# Designing a nanobody against a Kazal-like protein

The target is a Kazal-like domain-containing protein from Bacteroidota.

Target sequence: MKKFLSLLALPLLLAACQRETAPTSDCIDTSKIRKDAMCTMEYAPVCGCDGKTYGNACQATNAGVTKFTQGACAGQ

Starting nanobody, numbered sequentially: QVQLQESGGGLVQPGGSLRLSCAASGTPFGLYYAGWYRQAPGKERELVASITYGGNALYAESVEGRFTISRDNVKNTLYLQMNSLKPEDTAMYYCRDLMTGSWGQGTQVTVSS

Computed backbone of the complex, before any changes:
């Protein structure tokens, strides 16, 4: 009768997927995000470089958007 | 009531540079959100660049990398540095207080050989 000692040391992965937060993209600068900043209620839409329509430039800026095209995004 | 006065427009050759200024008065706390708009002949007025009180800038893709918006909070003045100017940049340029919606009178920029 053979005794099998089944000790699986759980591989504690120190796979620190130490993904440092990726640098900001060319479009979104996360250091510029302001969730609580006030914007005017003017509707003057811009299409952010992220492909989202923002109601005005203030809203795009507070979402961290760095560049835009005029008007709502196509199909919006 | 805020009053806005633009200056620095003119005629330049393609590839040239201009610096626009917008002096603001009639506001005890200065500009919070401000921007530059332009209107080319036969087109609607469009936002070129804006800047928050904290200095966060947003640019139209058509001018990104060529234009720089800035502000001097001591002088209560908004600037637009325009480099590598192209004929399609020809327009009347307007300063705007984005919090109140007030407009300046405009300054003409003409880029032509």
């Amino acid at each position: 009768m053979k005794k099998f000692l089944s000790l699986l040391a759980l591989p504690l992965l120190l796979a620190a997927c130490q993904r440092e937060t990726a640098p900001t993209s060319d479009c979104i600068d996360t250091s510029k995000i302001r969730k609580d900043a006030m914007c005017t209620m003017e509707y003057a839409p811009v299409c952010g470089c992220d492909g989202k329509t923002y109601g005005n430039a203030c809203q795009a800026t507070n979402a961290g958007v760095t560049k835009f095209t005029q008007g709502a995004c196509a199909g919006q | 009531q805020v009053q806005l006065q633009e200056s620095g427009g003119g005629l330049v050759q393609p590839g040239g540079s201009l610096r626009l200024s917008c002096a603001a008065s009639g506001t005890p706390f200065g500009l919070y959100y401000a921007g530059w708009y332009r209107q080319a002949p036969g087109k609607e007025r469009e936002l070129v660049a804006s800047i928050t009180y904290g200095g966060n800038a947003l640019y139209a893709e058509s001018v990104e990398g060529r234009f720089t918006i800035s502000r001097d909070n001591v002088k209560n003045t908004l600037y637009l540095q325009m480099n590598s100017l192209k004929p399609e940049d020809t327009a009347m340029y307007y300063c705007r207080d984005l919090m109140t919606g007030s407009w300046g009178q405009g300054t003409q920029v003409t880029v032509s050989s």

Every structure and binding effect described here is predicted by computation rather than measured.

## The CDR loops at the interface

Problem: How does the R96N design compare with its parent, the starting nanobody, in affinity for the target?

Solution: It is predicted to fall short. The binder's Arg96, in CDR3, forms a salt bridge with the target's Glu42. Asparagine is shorter and uncharged, so losing that pairing is the likely cost, although the new complex cannot be modelled reliably. Arg96 stays.

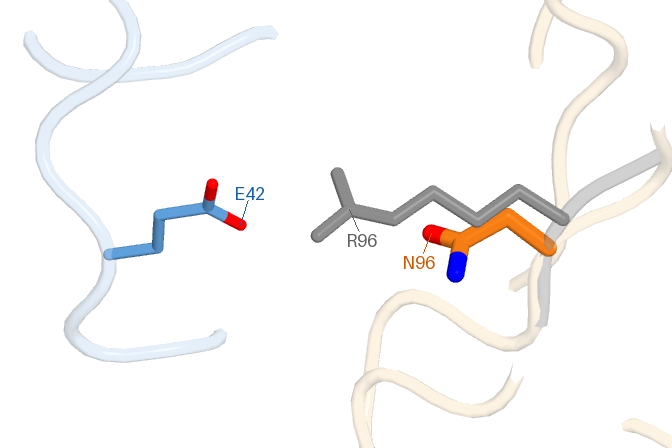
R96N beside the target's Glu42, with the old side chain in gray, the new one in orange and the target in blue. In every panel, a dashed line is a polar contact in that particular model; only those that persist from model to model count as bonds in the text.

Problem: Are Y33W, L58D and Y59P together likely to harm binding?

Solution: Yes, the predicted harm is large, and the parent stays. The binder's Tyr33, in CDR1, rests on target Cys58 and hydrogen bonds to target Asn62. In CDR2, Leu58 lies against the target's Ala57 and Val65 through Phe68, while Tyr59 makes backbone-to-backbone hydrogen bonds with target Thr66 and Phe68.

No dependable structure emerges for this design. Aspartate may bury a charge, and proline lacks a backbone NH to donate, but the three effects cannot be separated.

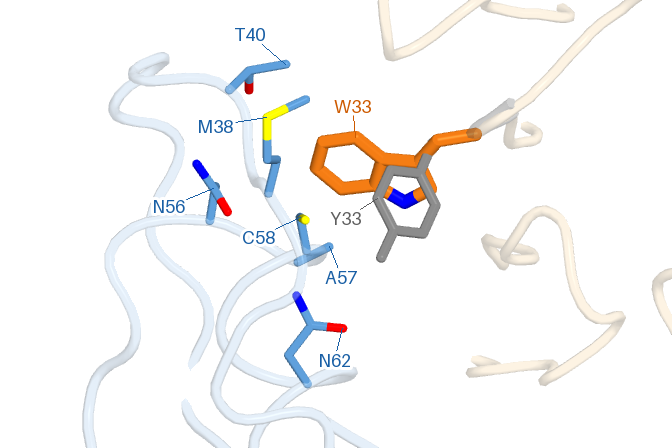
Y33W laid onto the parent's pose, with target Met38, Thr40, Cys58 and Asn62.

Problem: Is the design with Y59L and L98V a stronger or weaker binder than the parent?

Solution: Neither, it is predicted to be about on par and is not kept. Leu59 makes the same backbone bonds to target Thr66 and Phe68 as tyrosine, suggesting that the ring is dispensable. In CDR3, Leu98 only grazes target Thr40, and valine grazes both Thr40 and Glu42.

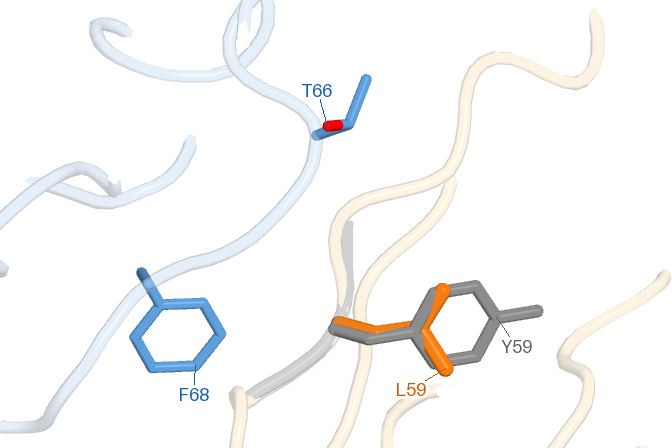
Y59L alongside the target's Thr66 and Phe68.

Problem: Is the nanobody a worse binder after Y33L alone?

Solution: Yes, it is expected to bind worse, so the parent stands. Leucine cannot reproduce tyrosine's hydrogen bond to target Asn62 and has no flat ring to lay against target Cys58. With the new binding mode uncertain, a reasonable inference is that hydrophobicity alone is not enough here.

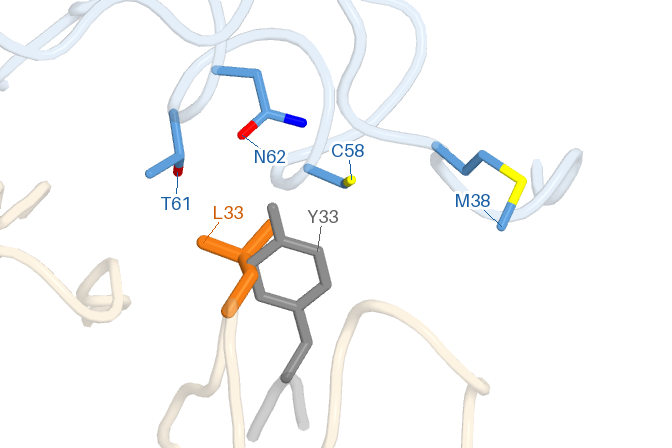
Y33L among the target's Met38, Cys58, Thr61 and Asn62.

Problem: How does a design with S50Q, N56I and Y59S, all in CDR2, compare with the parent?

Solution: Its predicted affinity falls far short, and it is dropped. In the parent, Ser50 brushes the target's Ala57 and Thr61, Asn56 leans on target Lys32, and Tyr59 pairs with the target's backbone. Glutamine might crowd the interface, and isoleucine removes a polar group near a lysine, but there is no trustworthy model to check either idea.

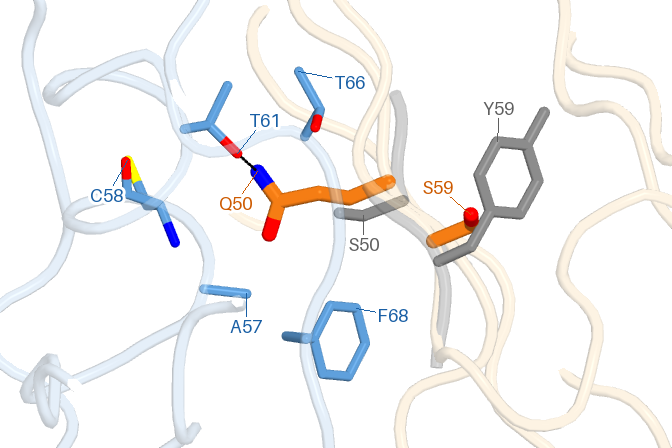
Y59S and S50Q with the target's Ala57, Cys58, Thr61, Thr66 and Phe68.

Problem: Is combining Y33V, Y59N and R96G likely to be harmful?

Solution: Yes, very harmful by prediction, so none is kept. The binder gives up both the ring on target Cys58 and the charge facing target Glu42, and each of those positions has already proved sensitive alone. Whether Asn59 keeps the backbone pairing is unknown, because the design cannot be placed with confidence.

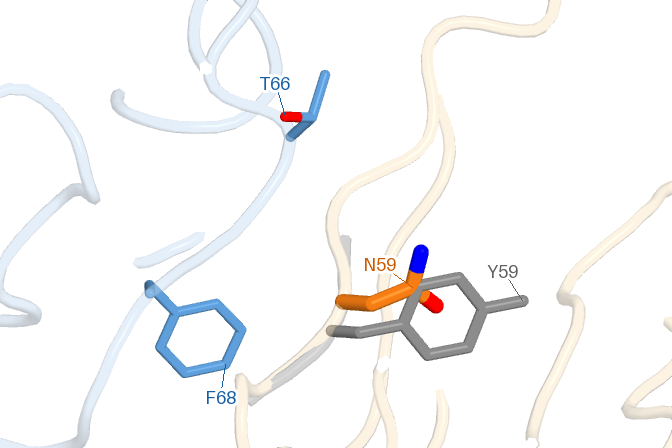
Y59N next to the target's Thr66 and Phe68.

## Along the target's helix and strand

Problem: Do Y33F, L58I and T100S make a stronger or weaker binder?

Solution: Stronger, according to the prediction, and this design becomes the parent. Phe33 gives up the hydrogen bond to target Asn62 but stays on target Cys58 and also reaches Met38, so the ring seems to matter more than the hydroxyl. Ile58 keeps leucine's contacts with the target's Val65 through Phe68 and trades Ala57 for Ala60 on the target's helix. Binder position 100 has no lasting contact either way. This design alone cannot assign the credit.

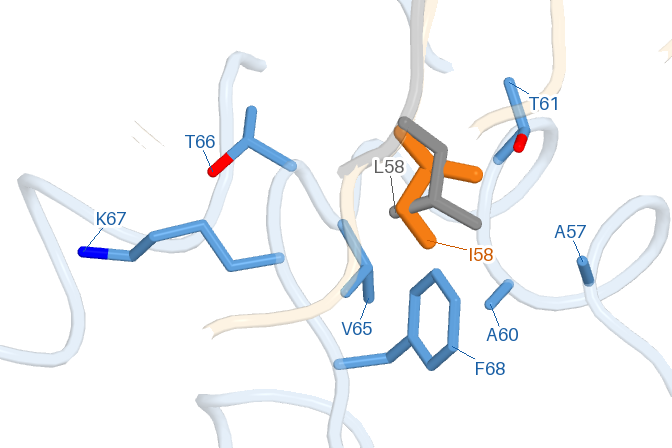
L58I with the target's Ala57, Ala60, Thr61 and Val65 through Phe68.

Problem: Does the new parent become a worse binder after G54E?

Solution: No, it is predicted to bind better, and G54E is carried forward. Gly54, in CDR2, has no stable contact with the target. Glutamate extends a negative charge to Arg34 in a target loop, and the resulting salt bridge probably explains the gain.

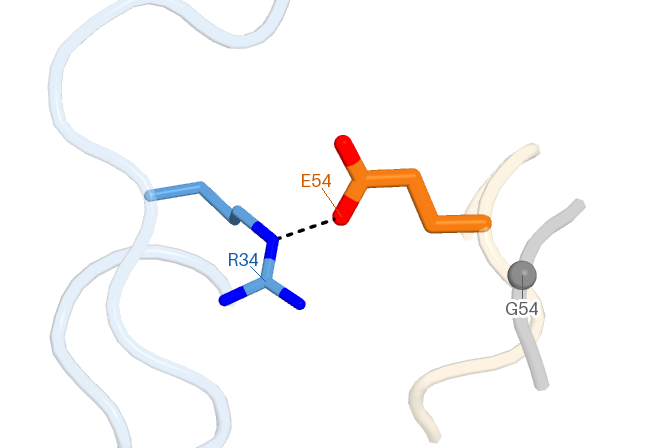
G54E and the target's Arg34.

Problem: How does a design carrying A57Q, I58T and Y59G measure up to the parent?

Solution: It falls far short in computed affinity and is set aside. The binder's Ala57 only skims target Lys32, Val65 and Thr66, but its neighbors Ile58 and Tyr59 supply packing and backbone pairing along the target's strand. Threonine is more polar than isoleucine and glycine makes the chain flexible, so this stretch may loosen. The modelled complex is too uncertain to tell.

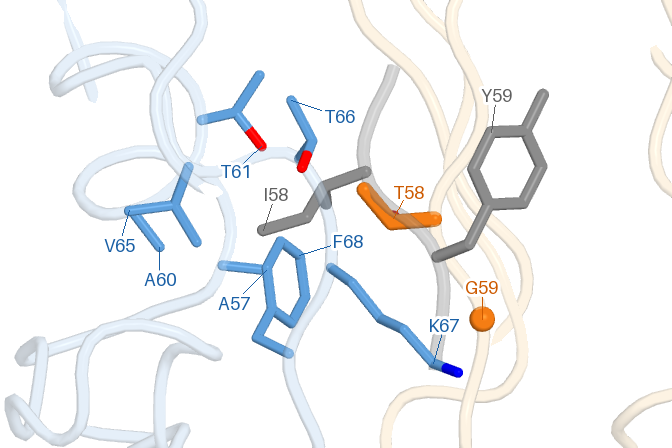
I58T and Y59G facing the target's Ala60, Thr61 and Val65 through Phe68.

Problem: Are F33W, S50G and Y53V likely to hurt binding?

Solution: No, they are predicted to be neutral together, and the parent stays. Trp33 keeps the contact with target Cys58, adds target Ala57 and hydrogen bonds to target Thr61, which the binder's Ile58 now touches too. Gly50 loses serine's faint contact with target Ala57, and binder position 53 remains unengaged. A larger ring apparently fits in this setting, but extra contacts need not mean extra affinity.

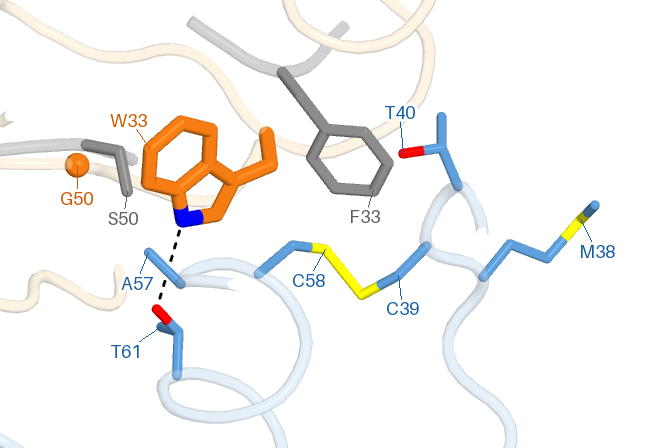
F33W and S50G with the target's Met38 through Thr40, Ala57, Cys58 and Thr61.

Problem: Is the I58L design stronger or weaker than the parent?

Solution: Weaker in the prediction, so Ile58 stays. Leucine still lies along the target's Val65 through Phe68, but shifts from target Ala60 back to Ala57. The two side chains are the same size, which suggests that isoleucine's branching near the backbone better suits the space between helix and strand. This reversal also supports a role for L58I in the earlier gain.

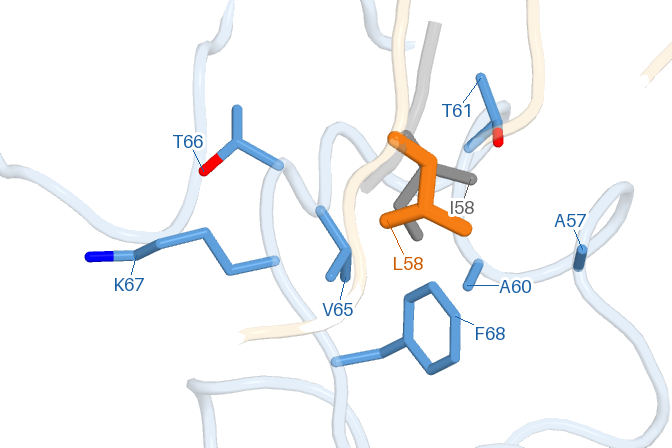
I58L amid the target's Ala57, Ala60, Thr61 and Val65 through Phe68.

## The rim and center of the interface

Problem: Is the nanobody a worse binder after G30R?

Solution: No, it is expected to bind about the same, and the substitution is not kept. Neither glycine nor arginine at this CDR1 position holds a contact with the target, so the added charge appears to have no partner.

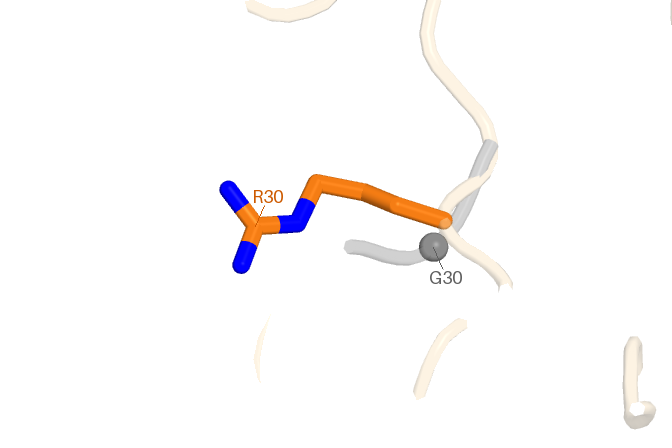
G30R, with no target residue close enough to be drawn.

Problem: How does the design with T52D, I58V and R96I compare with the parent?

Solution: Its predicted affinity is far lower, and it is discarded. The binder's Thr52, in CDR2, sits against target Thr61, where aspartate would introduce a charge. Valine trims the side chain that reaches target Ala60, and Ile96 cannot form a salt bridge with target Glu42. Any of these could contribute, and no convincing bound arrangement is found.

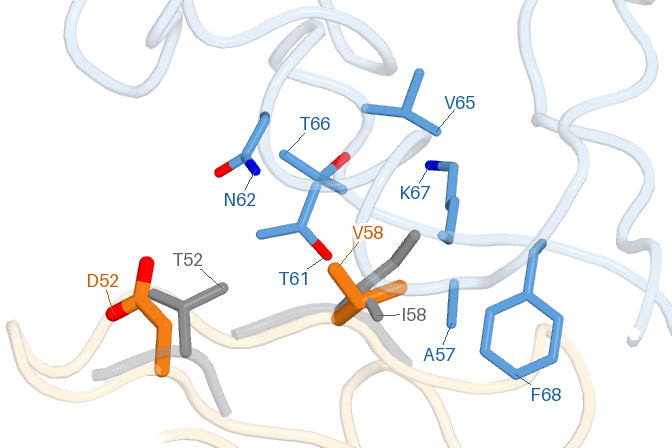
I58V and T52D laid onto the parent's pose, near target Ala57, Thr61, Asn62 and Val65 through Phe68.

Problem: Are A34L and T52S likely to harm binding?

Solution: No, they are predicted to help, and this design becomes the parent. The binder's position 34, in CDR1, has no persistent target contact before or after, and Ser52 loses threonine's contact with target Thr61. Elsewhere, Phe33 now rests on target Thr61 and CDR3's Met99 gains target Cys39. The benefit may come indirectly from the loops settling differently, and neither substitution can be credited alone.

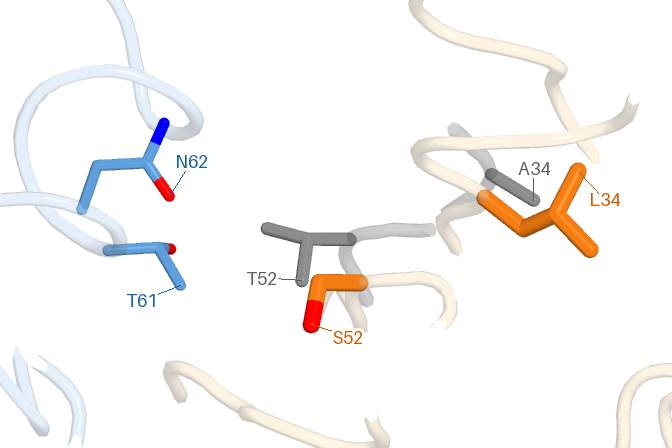
T52S and A34L with the target's Thr61 and Asn62.

Problem: Do F33T and R96I give a stronger or weaker binder?

Solution: Much weaker by prediction, so the parent is retained. Threonine removes the ring covering target Cys58 and Thr61, and isoleucine removes the charge paired with target Glu42. The new contacts cannot be established, but the result agrees with earlier losses at both positions.

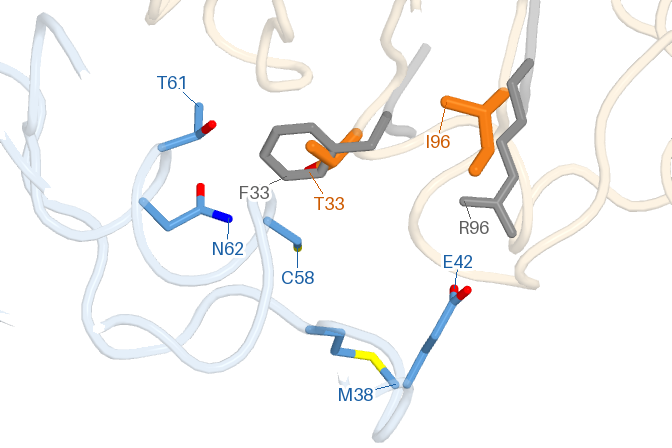
F33T and R96I with the target's Met38, Glu42, Cys58, Thr61 and Asn62.

Problem: Is binding worse after F29I and E54D?

Solution: No, modelled binding is about the same, and the parent stays. Asp54 keeps the salt bridge to target Arg34, though not glutamate's packing against it, suggesting that charge matters more than length. The binder's position 29, in CDR1, has no settled contact in either form. Phe33 picks up target Ala57, while Met99 lets go of target Met38 and Cys39.

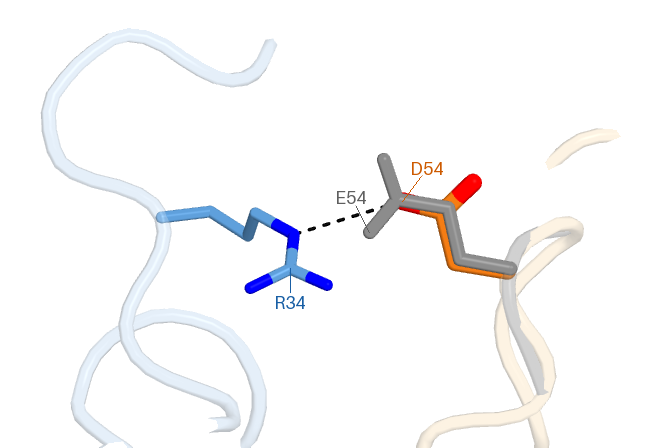
E54D beside the target's Arg34.

Problem: How does the design with I58T and Y59L compare with the parent in affinity?

Solution: It is predicted to fall far short and is not kept. Thr58 still lies along the target's Val65 through Phe68 and adds hydrogen bonds to target Thr61 and the Val65 backbone, but loses target Ala60. Leu59 preserves the backbone pairing, and the binder's Glu61 gains packing on target Phe68.

Because Y59L was tolerated in an earlier design, suspicion falls on threonine, although it is not tested alone. Its new hydrogen bonds may fail to repay the cost of shedding water and losing nonpolar packing.

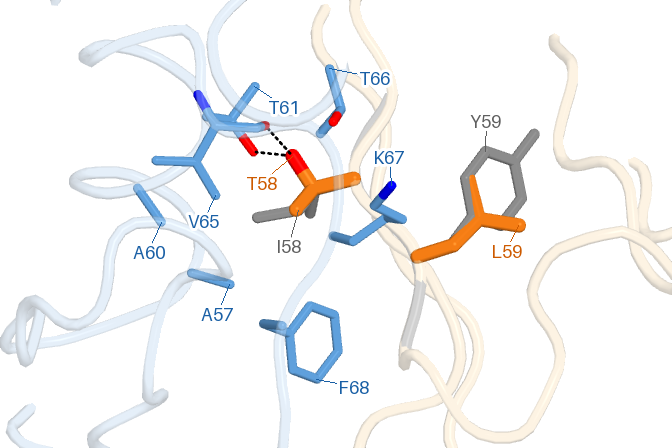
I58T and Y59L against the target's Ala57, Ala60, Thr61 and Val65 through Phe68.

## The whole interface

The best design carries Y33F, A34L, T52S, G54E, L58I and T100S. It is predicted to bind far better than the starting nanobody, and its interface is modelled with confidence.

Final sequence: QVQLQESGGGLVQPGGSLRLSCAASGTPFGLYFLGWYRQAPGKERELVASISYEGNAIYAESVEGRFTISRDNVKNTLYLQMNSLKPEDTAMYYCRDLMSGSWGQGTQVTVSS

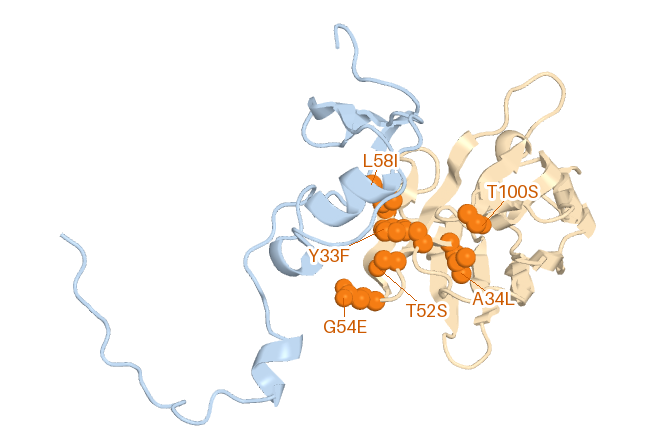
The final complex, with the target in pale blue, the binder in pale orange and side chains that differ from the start as orange spheres.

The predictions favor a binder with two nonpolar anchors. One is an aromatic ring at position 33, against the target's Cys58 and Thr61, where phenylalanine is enough. The other is isoleucine at 58, between the target's Ala60 and its Val65 through Phe68. Beside it, binder positions 59 and 61 hydrogen bond to the target's backbone, while framework residues Glu46, Leu47, Ala60 and Glu64 cover the target's Lys67, Phe68 and Gln70. Complementary charges complete the site, with arginine at 96 for target Glu42 and an acidic side chain at 54 for target Arg34.

The predictions disfavor a nonaromatic residue at 33, leucine or a polar residue at 58, and loss of the positive charge at 96. At 59, leucine appears tolerable in place of tyrosine. Proline, glycine, serine and asparagine there occur only in combinations predicted to bind far worse, so they call for caution even though their individual effects are unknown.